# Shaping an antibody Fv against an acyl carrier protein

The starting design is an antibody Fv with no reliably predicted way of sitting on its target, an acyl carrier protein from Beggiatoa. Every structure and binding effect here is computed rather than measured.

Target sequence: MSLTADDVLHTLNLLLKPEGIVLDPKKLHYQIVGDLFEEHDAGDEFVGQVLRQYQIKPQGWLEVDTIQELIDFIVQEKNTTHT

Starting design: VH: QVQLVQSGAEVKKPGSSVKVSCKASGGDFSTQEIGWVRQAPGQGLEWVGSVRPIFGKTNYARKFQGRVTITADKSSNIAYMELTSLRFEDTAVYYCARVRRFYRITPDGVHRAFTLVWGQGTTVTVSS VL: QSALTQPPSASGSPGQSVTISCTGTYNDIGRYNYVSWYQQHAGKVPKLMIFEVSERPSGVPDRFSGSKSGNTASLTVSGLQAEDEADYYCSSYDYSLKRIVFGGGTKLTVL

Here is the predicted structure of the unmutated complex.
């Protein structure tokens, strides 16, 4: 039940492997999610893919920019008790 | 909520330079995009450019390329816009703005939204 | 020259509806839903009225609505009130330029 940031990073790298992308653990705060892809909507599809992998359905808008922010959101969401 | 506080009004001569500051409070400054928008008297809003502090990466509108430099100091949470070779036409209110990005998750897909959170504006007057 | 084209003025009487258009290209309006609308009263900073074409932020009355068809976005103000007299700007994210672009603004007069 305790999902770690390293667990999420591993999953992101698995999802990015077909694109030939490997995330640098030391650059996650620098890496804008949308900058991973030249096509603007490819970043949107990637975020959707990640959230489906973790069965996360945010209510309304999800505000993230960087890979580290995406990881932190997933870790918090999956480790938080539902009400 | 993120708040943006800008430096005070400036009066400058043609051919000089101006550097306007924008201090951000609240939120995580390093991950935000800070943009600059100007409005000349009686005119519309005009995008000048932006910086992403975490990368130091800039994007300038073509009109300002070569005359504008936008920077960010992550340690103080201050963004700067410097405009050189000032002309009378550069007289305007200069706003800094946080570019908010959202990902909206829907059954149809994931989409971005872009909105601005505005600073109070800095009046720059270019006169001889 | 503004990247997005708006009429320079619009007018209506109290209680009527007014629609302000914003025309761009496929790269800034047509492909994605990045259009926002800002209201600016004289001497004030712009206020967000609509984002993502049709979404209202909290506190914006439902008489403000937005829509899009092709490369043209529209802001409709129904039940027009005196305080609606202001300048209105559309904006969008231009996908190819990777930056925000604005319309030239529309001065809305309440008669």
């Amino acid at each position: 039940m305790s999902l770690t940031a390293d667990d999420v990073l591993h999953t992101l790298n698995l999802l990015l492997k077909p694109e030939g992308i490997v995330l640098d653990p030391k650059k996650l705060h620098y890496q804008i999610v949308g900058d991973l892809f030249e096509e603007h909507d490819a970043g949107d599809e990637f975020v959707g893919q990640v959230l489906r992998q973790y069965q996360i359905k945010p209510q309304g808008w999800l505000e993230v920019d960087t890979i580290q922010e995406l990881i932190d959101f997933i870790v918090q969401e999956k480790n938080t008790t539902h009400t | 909520q993120v708040q943006l506080v800008q430096s005070g009004a400036e009066v400058k001569k043609p051919g000089s330079s101006v550097k306007v500051s924008c201090k951000a409070s609240g939120g995580d400054f390093s991950t935000q995009e800070i943009g600059w928008v100007r409005q000349a008297p009686g005119q519309g809003l005009e995008w000048v450019g932006s910086v992403r502090p975490i990368f130091g990466k800039t994007n300038y509108a073509r009109k300002f390329q070569g005359r504008v430099t936008i920077t960010a100091d992550k340690s103080s949470n201050i963004a700067y816009m410097e405009l050189t070779s000032l002309r009378f036409e550069d007289t305007a209110v200069y706003y800094c703005a946080r570019v908010r990005r959202f990902y909206r998750i829907t059954p149809d897909g994931v989409h971005r939204a872009f909105t601005l959170v505005w600073g109070q504006g800095t009046t720059v007057t270019v006169s001889s | 020259q503004s990247a997005l084209t708006q009429p320079p003025s619009a007018s209506g009487s109290p209680g009527q509806s007014v629609t302000i258009s914003c025309t761009g290209t496929y790269n800034d309006i047509g492909r994605y839903n990045y259009v926002s609308w800002y209201q600016q009263h004289a001497g004030k900073v712009p206020k967000l009225m609509i984002f993502e074409v049709s979404e209202r932020p909290s506190g914006v009355p439902d008489r403000f609505s937005g829509s899009k068809s092709g490369n043209t976005a529209s802001l409709t103000v129904s039940g027009l009130q005196a305080e609606d007299e202001a300048d209105y700007y559309c904006s969008s994210y231009d996908y190819s330029l990777k930056r925000i672009v604005f319309g030239g603004g529309t001065k809305l007069t309440v008669l």

Numbering runs sequentially along each chain, and binder residues are marked heavy or light. Each mutant is built from, and compared with, the best design so far, called the reference.

## Heavy R98D + light K98Y

Is heavy R98D + light K98Y a favourable change for binding? No, it is predicted to be unfavourable. These substitutions, in CDR-H3 and CDR-L3, remove two positive charges and add a negative one, which may suit an acidic target poorly. Neither design has a dependable pose, so contacts cannot confirm this.

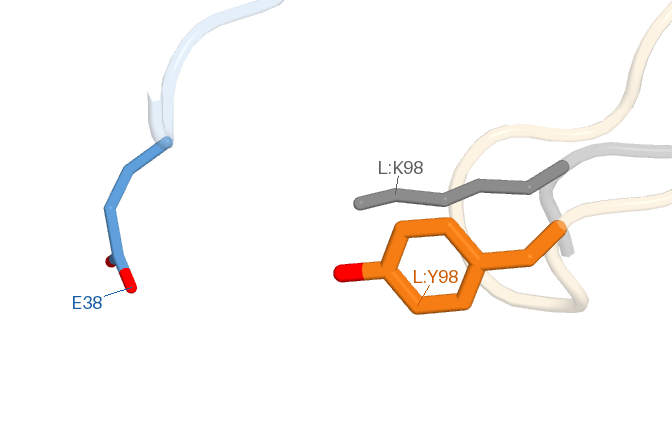
Light K98Y is shown with target E38, with the old side chain gray, the new one orange and target residues blue. The close-ups each come from a single predicted structure, whose polar contacts are dashed; the text goes by what most predictions agree on, which may be fewer bonds.

## Light Y32G

Does light Y32G improve binding, or is it a liability? It is a predicted liability. Glycine removes an aromatic side chain from CDR-L1 and allows more backbone flexibility, but with both poses uncertain, the cause stays open.

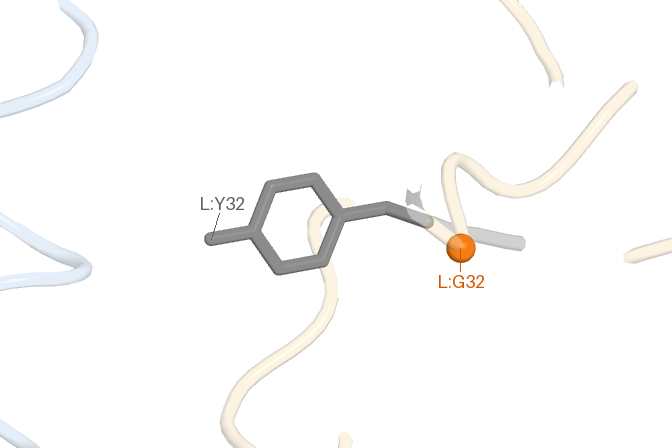
Light Y32G is shown with the old binder laid onto the new pose and no target residue near enough to draw.

## Heavy F102L + heavy R104G

What does heavy F102L + heavy R104G do to affinity? It raises predicted affinity, and this mutant becomes the reference. The binder now takes a definite position, with heavy L102 in CDR-H3 resting against target W61 and E63, and heavy G104 grazing target W61. Smaller side chains may let CDR-H3 approach this target loop, though neither substitution can be credited alone.

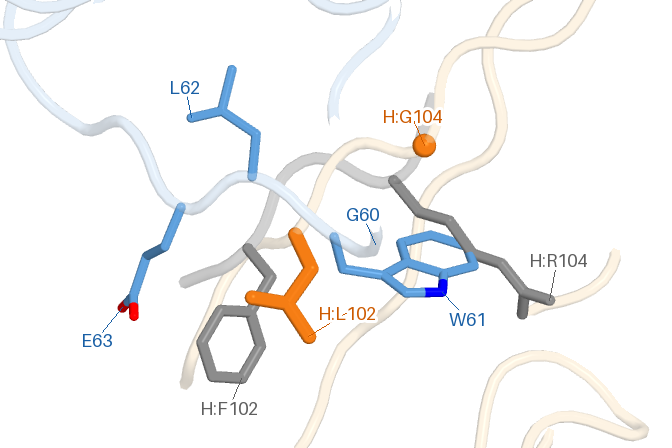
Heavy F102L + heavy R104G is shown with target G60, W61, L62 and E63.

## Light Y32R

Does light Y32R improve recognition of the target? No, modelled recognition worsens. In the reference, light Y32 hydrogen-bonds to target D41. Arginine could in principle pair with that aspartate, yet the mutant has no settled pose, suggesting that charge cannot stand in for the ring.

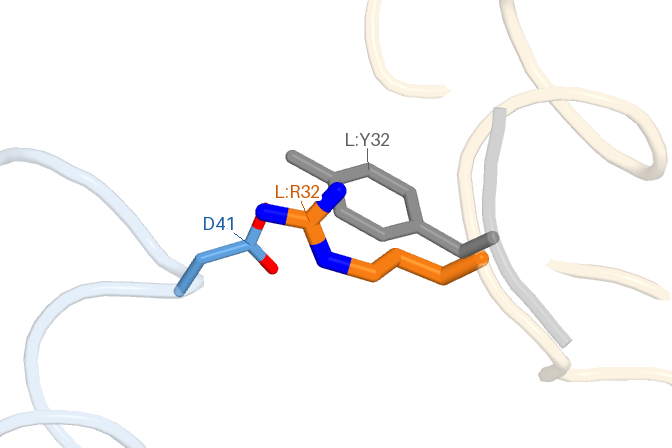
Light Y32R is shown with target D41.

## Heavy F55L + heavy R112V

Is heavy F55L + heavy R112V favourable for binding? Yes, the prediction is strongly favourable, and both substitutions join the reference. In CDR-H2, heavy F55 lies against target I32, whereas leucine only brushes target Y30. In CDR-H3, valine keeps heavy R112's packing against target D44 but gives up its salt bridge.

Heavy R101 now forms a salt bridge with that aspartate, while heavy Y103 gains a hydrogen bond to it and packs against target L62. The compact valine may make room for better-placed partners, but its share of the gain cannot be separated from the leucine's.

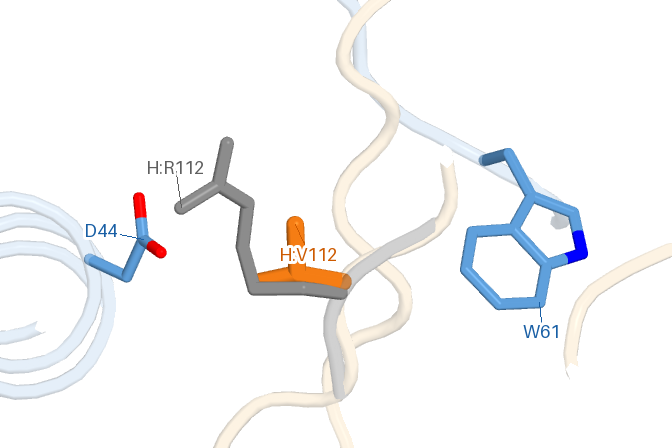
Heavy R112V is shown with target D44 and W61.

## Light Y32R on the updated reference

Does light Y32R improve binding in this setting, or is it a liability? It is again a predicted liability. Tyrosine packs against target H40 and D41 and hydrogen-bonds to the latter. Arginine still meets target D41 and forms salt bridges with it and target E45, while heavy V110 and light Y95 gain contacts nearby.

However, target H40 loses touch with this position and with light Y34 and Y93. The aromatic cluster around that histidine seems to be worth more than the added salt bridges.

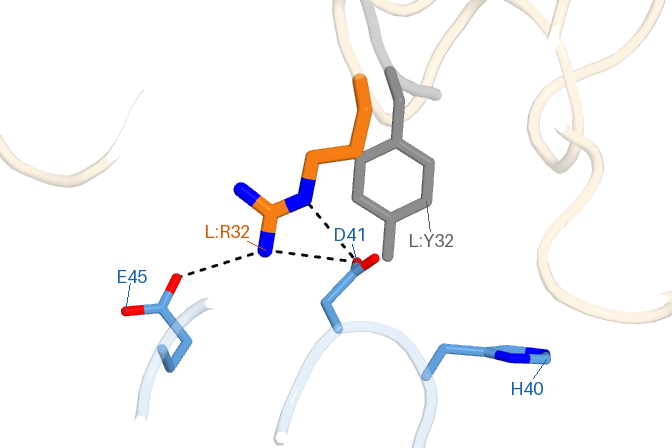
Light Y32R is shown with target H40, D41 and E45.

## Heavy L102N

What does heavy L102N do to affinity? It sharply lowers computed affinity. Leucine sits against target W61 and E63, while the asparagine mutant cannot be placed reliably. The two side chains are similar in size, so the likely problem is a polar amide where the tryptophan favours a nonpolar neighbour.

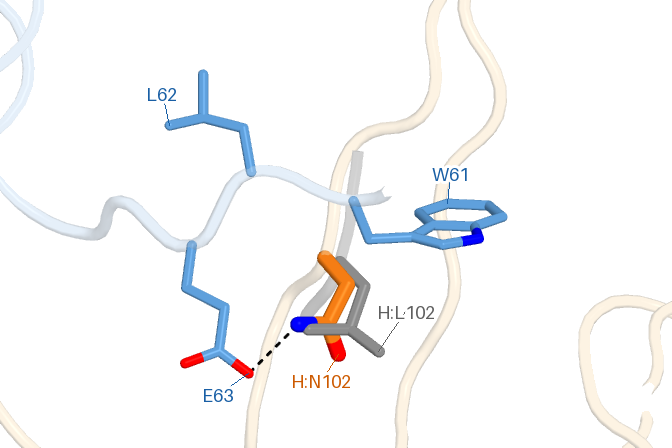
Heavy L102N is shown with target W61, L62 and E63.

## Light Y32Q

Does light Y32Q confer better recognition? No, recognition is predicted to worsen. Glutamine preserves the packing and hydrogen bond with target D41 but loses target H40. Light Y34 also leaves that histidine, bonding to target D44 instead. Keeping the hydrogen bond apparently does not make up for losing the ring.

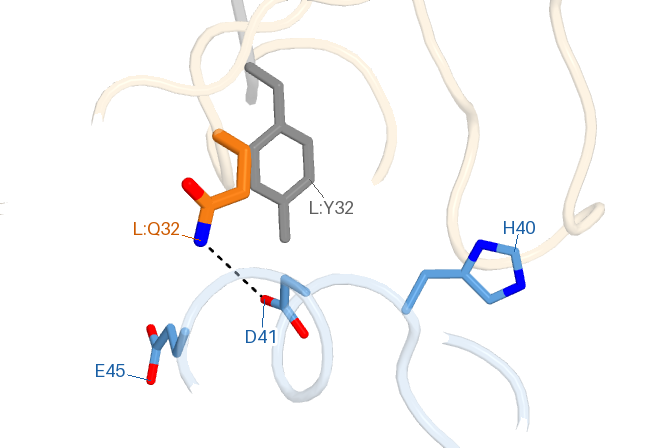
Light Y32Q is shown with target H40, D41 and E45.

## Light Y93I

Is light Y93I a favourable change? No, it is modelled as highly unfavourable. This CDR-L3 tyrosine leans on target H40, whereas isoleucine makes no consistent target contact. The shorter, branched side chain probably lacks the reach and flat face needed to meet the histidine.

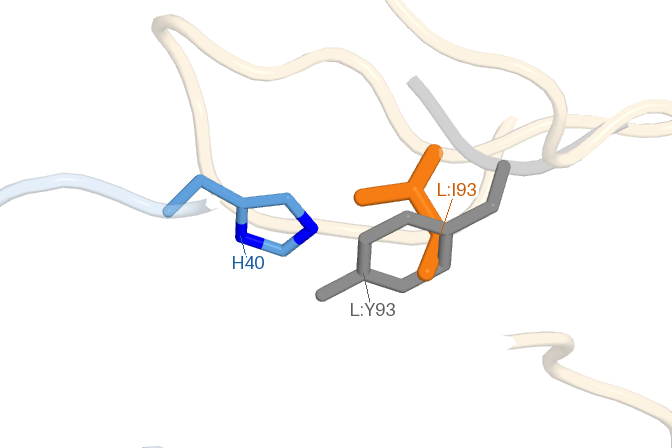
Light Y93I is shown with target H40.

## Heavy R101T

Does heavy R101T help binding, or is it a liability? It is predicted to be a severe liability. The CDR-H3 arginine forms a salt bridge with target D44, and with threonine the pose becomes uncertain. A short, neutral side chain cannot supply that pairing, which plausibly anchors the loop.

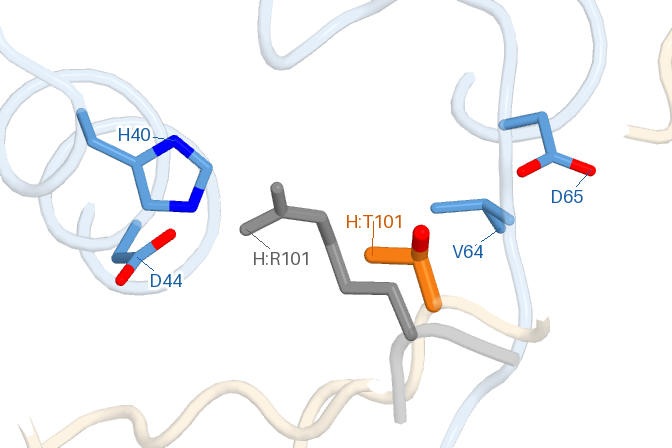
Heavy R101T is shown with target H40, D44, V64 and D65.

## Heavy R98Q + heavy V112Q

What does heavy R98Q + heavy V112Q do to affinity? Expected affinity falls steeply. In the reference, heavy R98 forms a salt bridge with target E63 and heavy V112 packs against target D44; the mutant has no dependable placement. The lost charge, the longer polar replacement for valine, or both could be responsible.

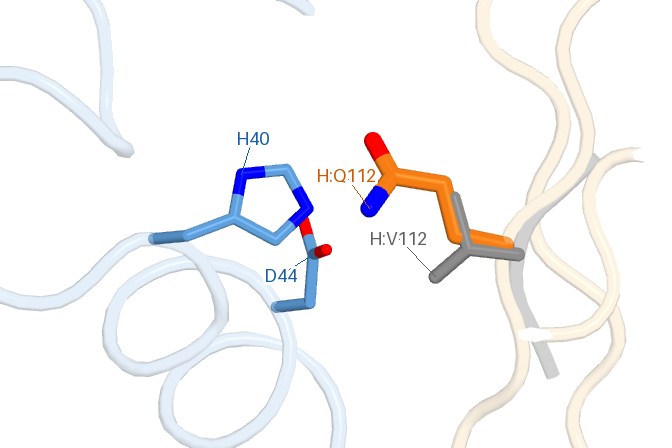
Heavy V112Q is shown with target H40 and D44, with the mutant laid onto the earlier design's pose.

## Heavy G104H + light Y32L

Does heavy G104H + light Y32L improve recognition? No, computed recognition is much worse. Where glycine skims target G60 and W61, histidine hydrogen-bonds to the backbone of the first and packs against the second. Light L32, however, retains only a faint contact with target D41. Light Y34 loses target H40, and heavy Y103 loses target L62.

The result resembles earlier replacements of light Y32, though the histidine may also disturb CDR-H3 despite its new contacts.

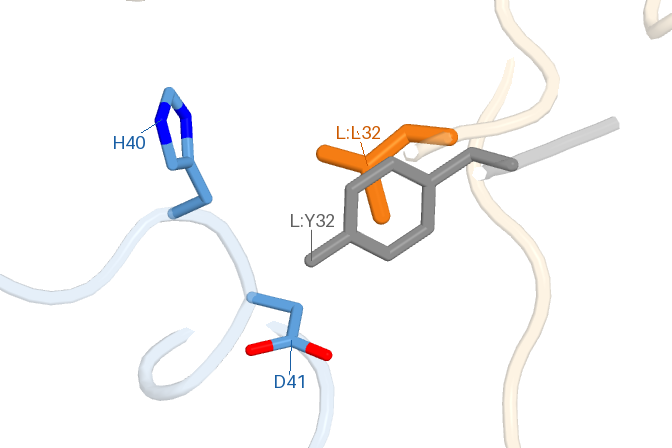
Light Y32L is shown with target H40 and D41.

## Heavy V110G + light Y95F

Is heavy V110G + light Y95F favourable for binding? No, the prediction is strongly unfavourable. In the reference, heavy V110 in CDR-H3 lightly touches target D44, E45 and G48, and light Y95 in CDR-L3 packs against target H40. The mutant has no clear pose. Glycine could loosen the heavy loop, or the missing hydroxyl could matter; this pair alone cannot say which.

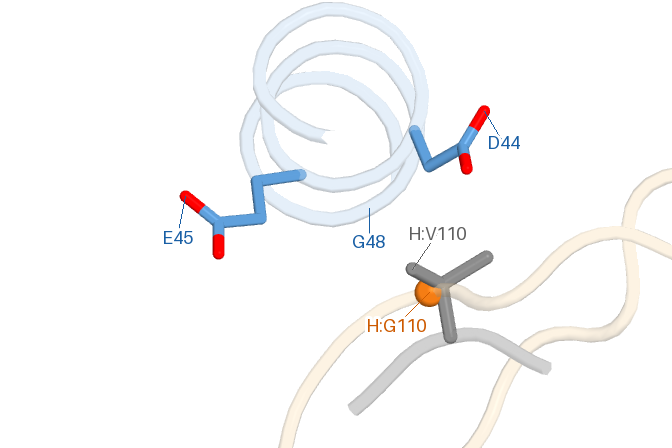
Heavy V110G is shown with target D44, E45 and G48.

## Heavy T31N + heavy L102F

Does heavy T31N + heavy L102F improve binding, or is it a liability? It is a major liability in the modelling. Heavy T31 in CDR-H1 packs against target T66 and hydrogen-bonds to target E69, while heavy L102 meets target W61 and E63. With both replaced, the pose is unresolved. The restored phenylalanine may be too bulky, or asparagine may fail to reproduce threonine's fit.

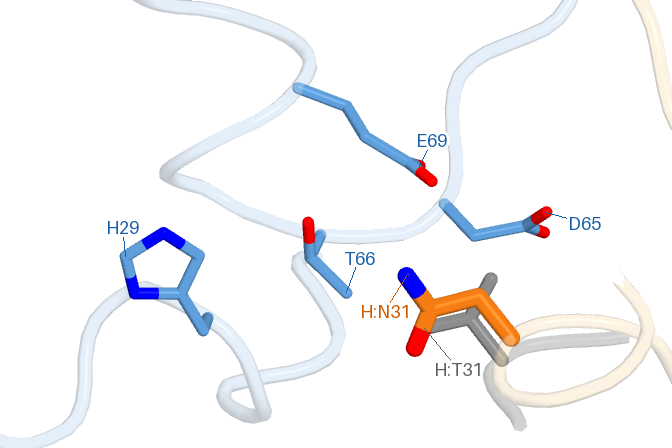
Heavy T31N is shown with target H29, D65, T66 and E69, with the mutant laid onto the earlier design's pose.

## Light F51W

What does light F51W do to affinity? It greatly lowers predicted affinity. Either ring at this framework position packs against target W61, but the mutant loses the contact between light Y93 and target H40. The larger ring may shift the light chain's seating, although the contacts only partly explain so large a drop.

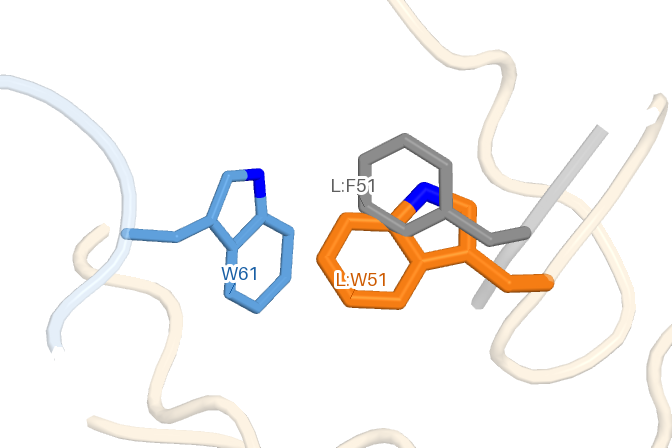
Light F51W is shown with target W61.

## Light Y95F

Does light Y95F alone improve recognition? Yes, predicted recognition improves, and this mutant becomes the reference. Both rings pack against target H40, so the hydroxyl appears dispensable, though the contacts do not reveal why removing it helps. This also implicates heavy V110G, alone or through the combination, in the earlier pair's loss.

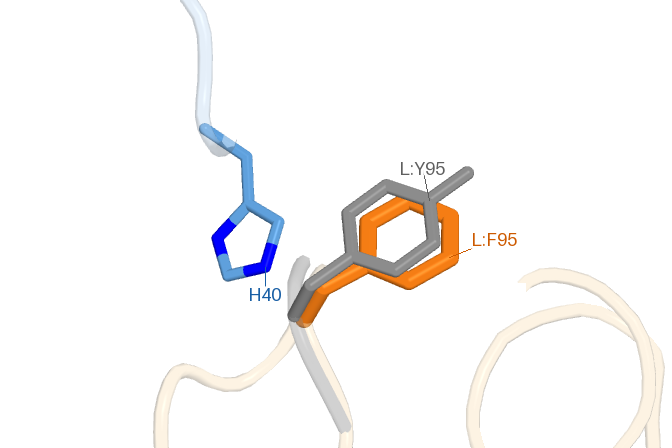
Light Y95F is shown with target H40.

## The resulting design

The best design overall carries heavy F55L + F102L + R104G + R112V and light Y95F. It has a confidently modelled interface and is predicted to bind far better than the start.

Final design: VH: QVQLVQSGAEVKKPGSSVKVSCKASGGDFSTQEIGWVRQAPGQGLEWVGSVRPILGKTNYARKFQGRVTITADKSSNIAYMELTSLRFEDTAVYYCARVRRLYGITPDGVHVAFTLVWGQGTTVTVSS VL: QSALTQPPSASGSPGQSVTISCTGTYNDIGRYNYVSWYQQHAGKVPKLMIFEVSERPSGVPDRFSGSKSGNTASLTVSGLQAEDEADYYCSSYDFSLKRIVFGGGTKLTVL

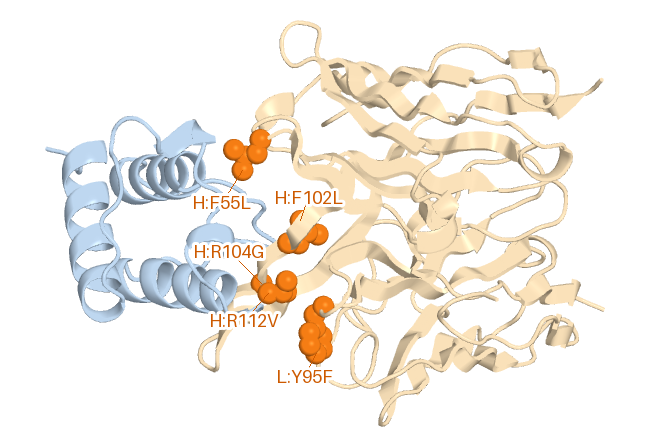
The whole final complex is shown with the target pale blue, the binder pale orange and side chains that differ from the start as orange spheres.

## What this target wants from a binder

The predictions favour well-placed arginines in CDR-H3: heavy R98 and R100 face target E63, and heavy R101 faces target D44. Heavy Y103, never substituted here, links target D44 in a helix to the loop backbone at target L62.

Around target W61, they favour nonpolar packing of restrained size, with leucine at heavy 102, phenylalanine at light 51 and, on evidence from paired substitutions only, glycine at heavy 104. Support for heavy T31, L55 and V112 likewise comes from pairs. Around target H40, they favour aromatic rings: light Y32, Y34, Y93 and F95.

The changes to avoid, by these predictions, are trading those rings for charged, polar or aliphatic side chains, making heavy 102 polar, enlarging light 51, removing the arginine at heavy 101 and, probably, placing glycine at heavy 110.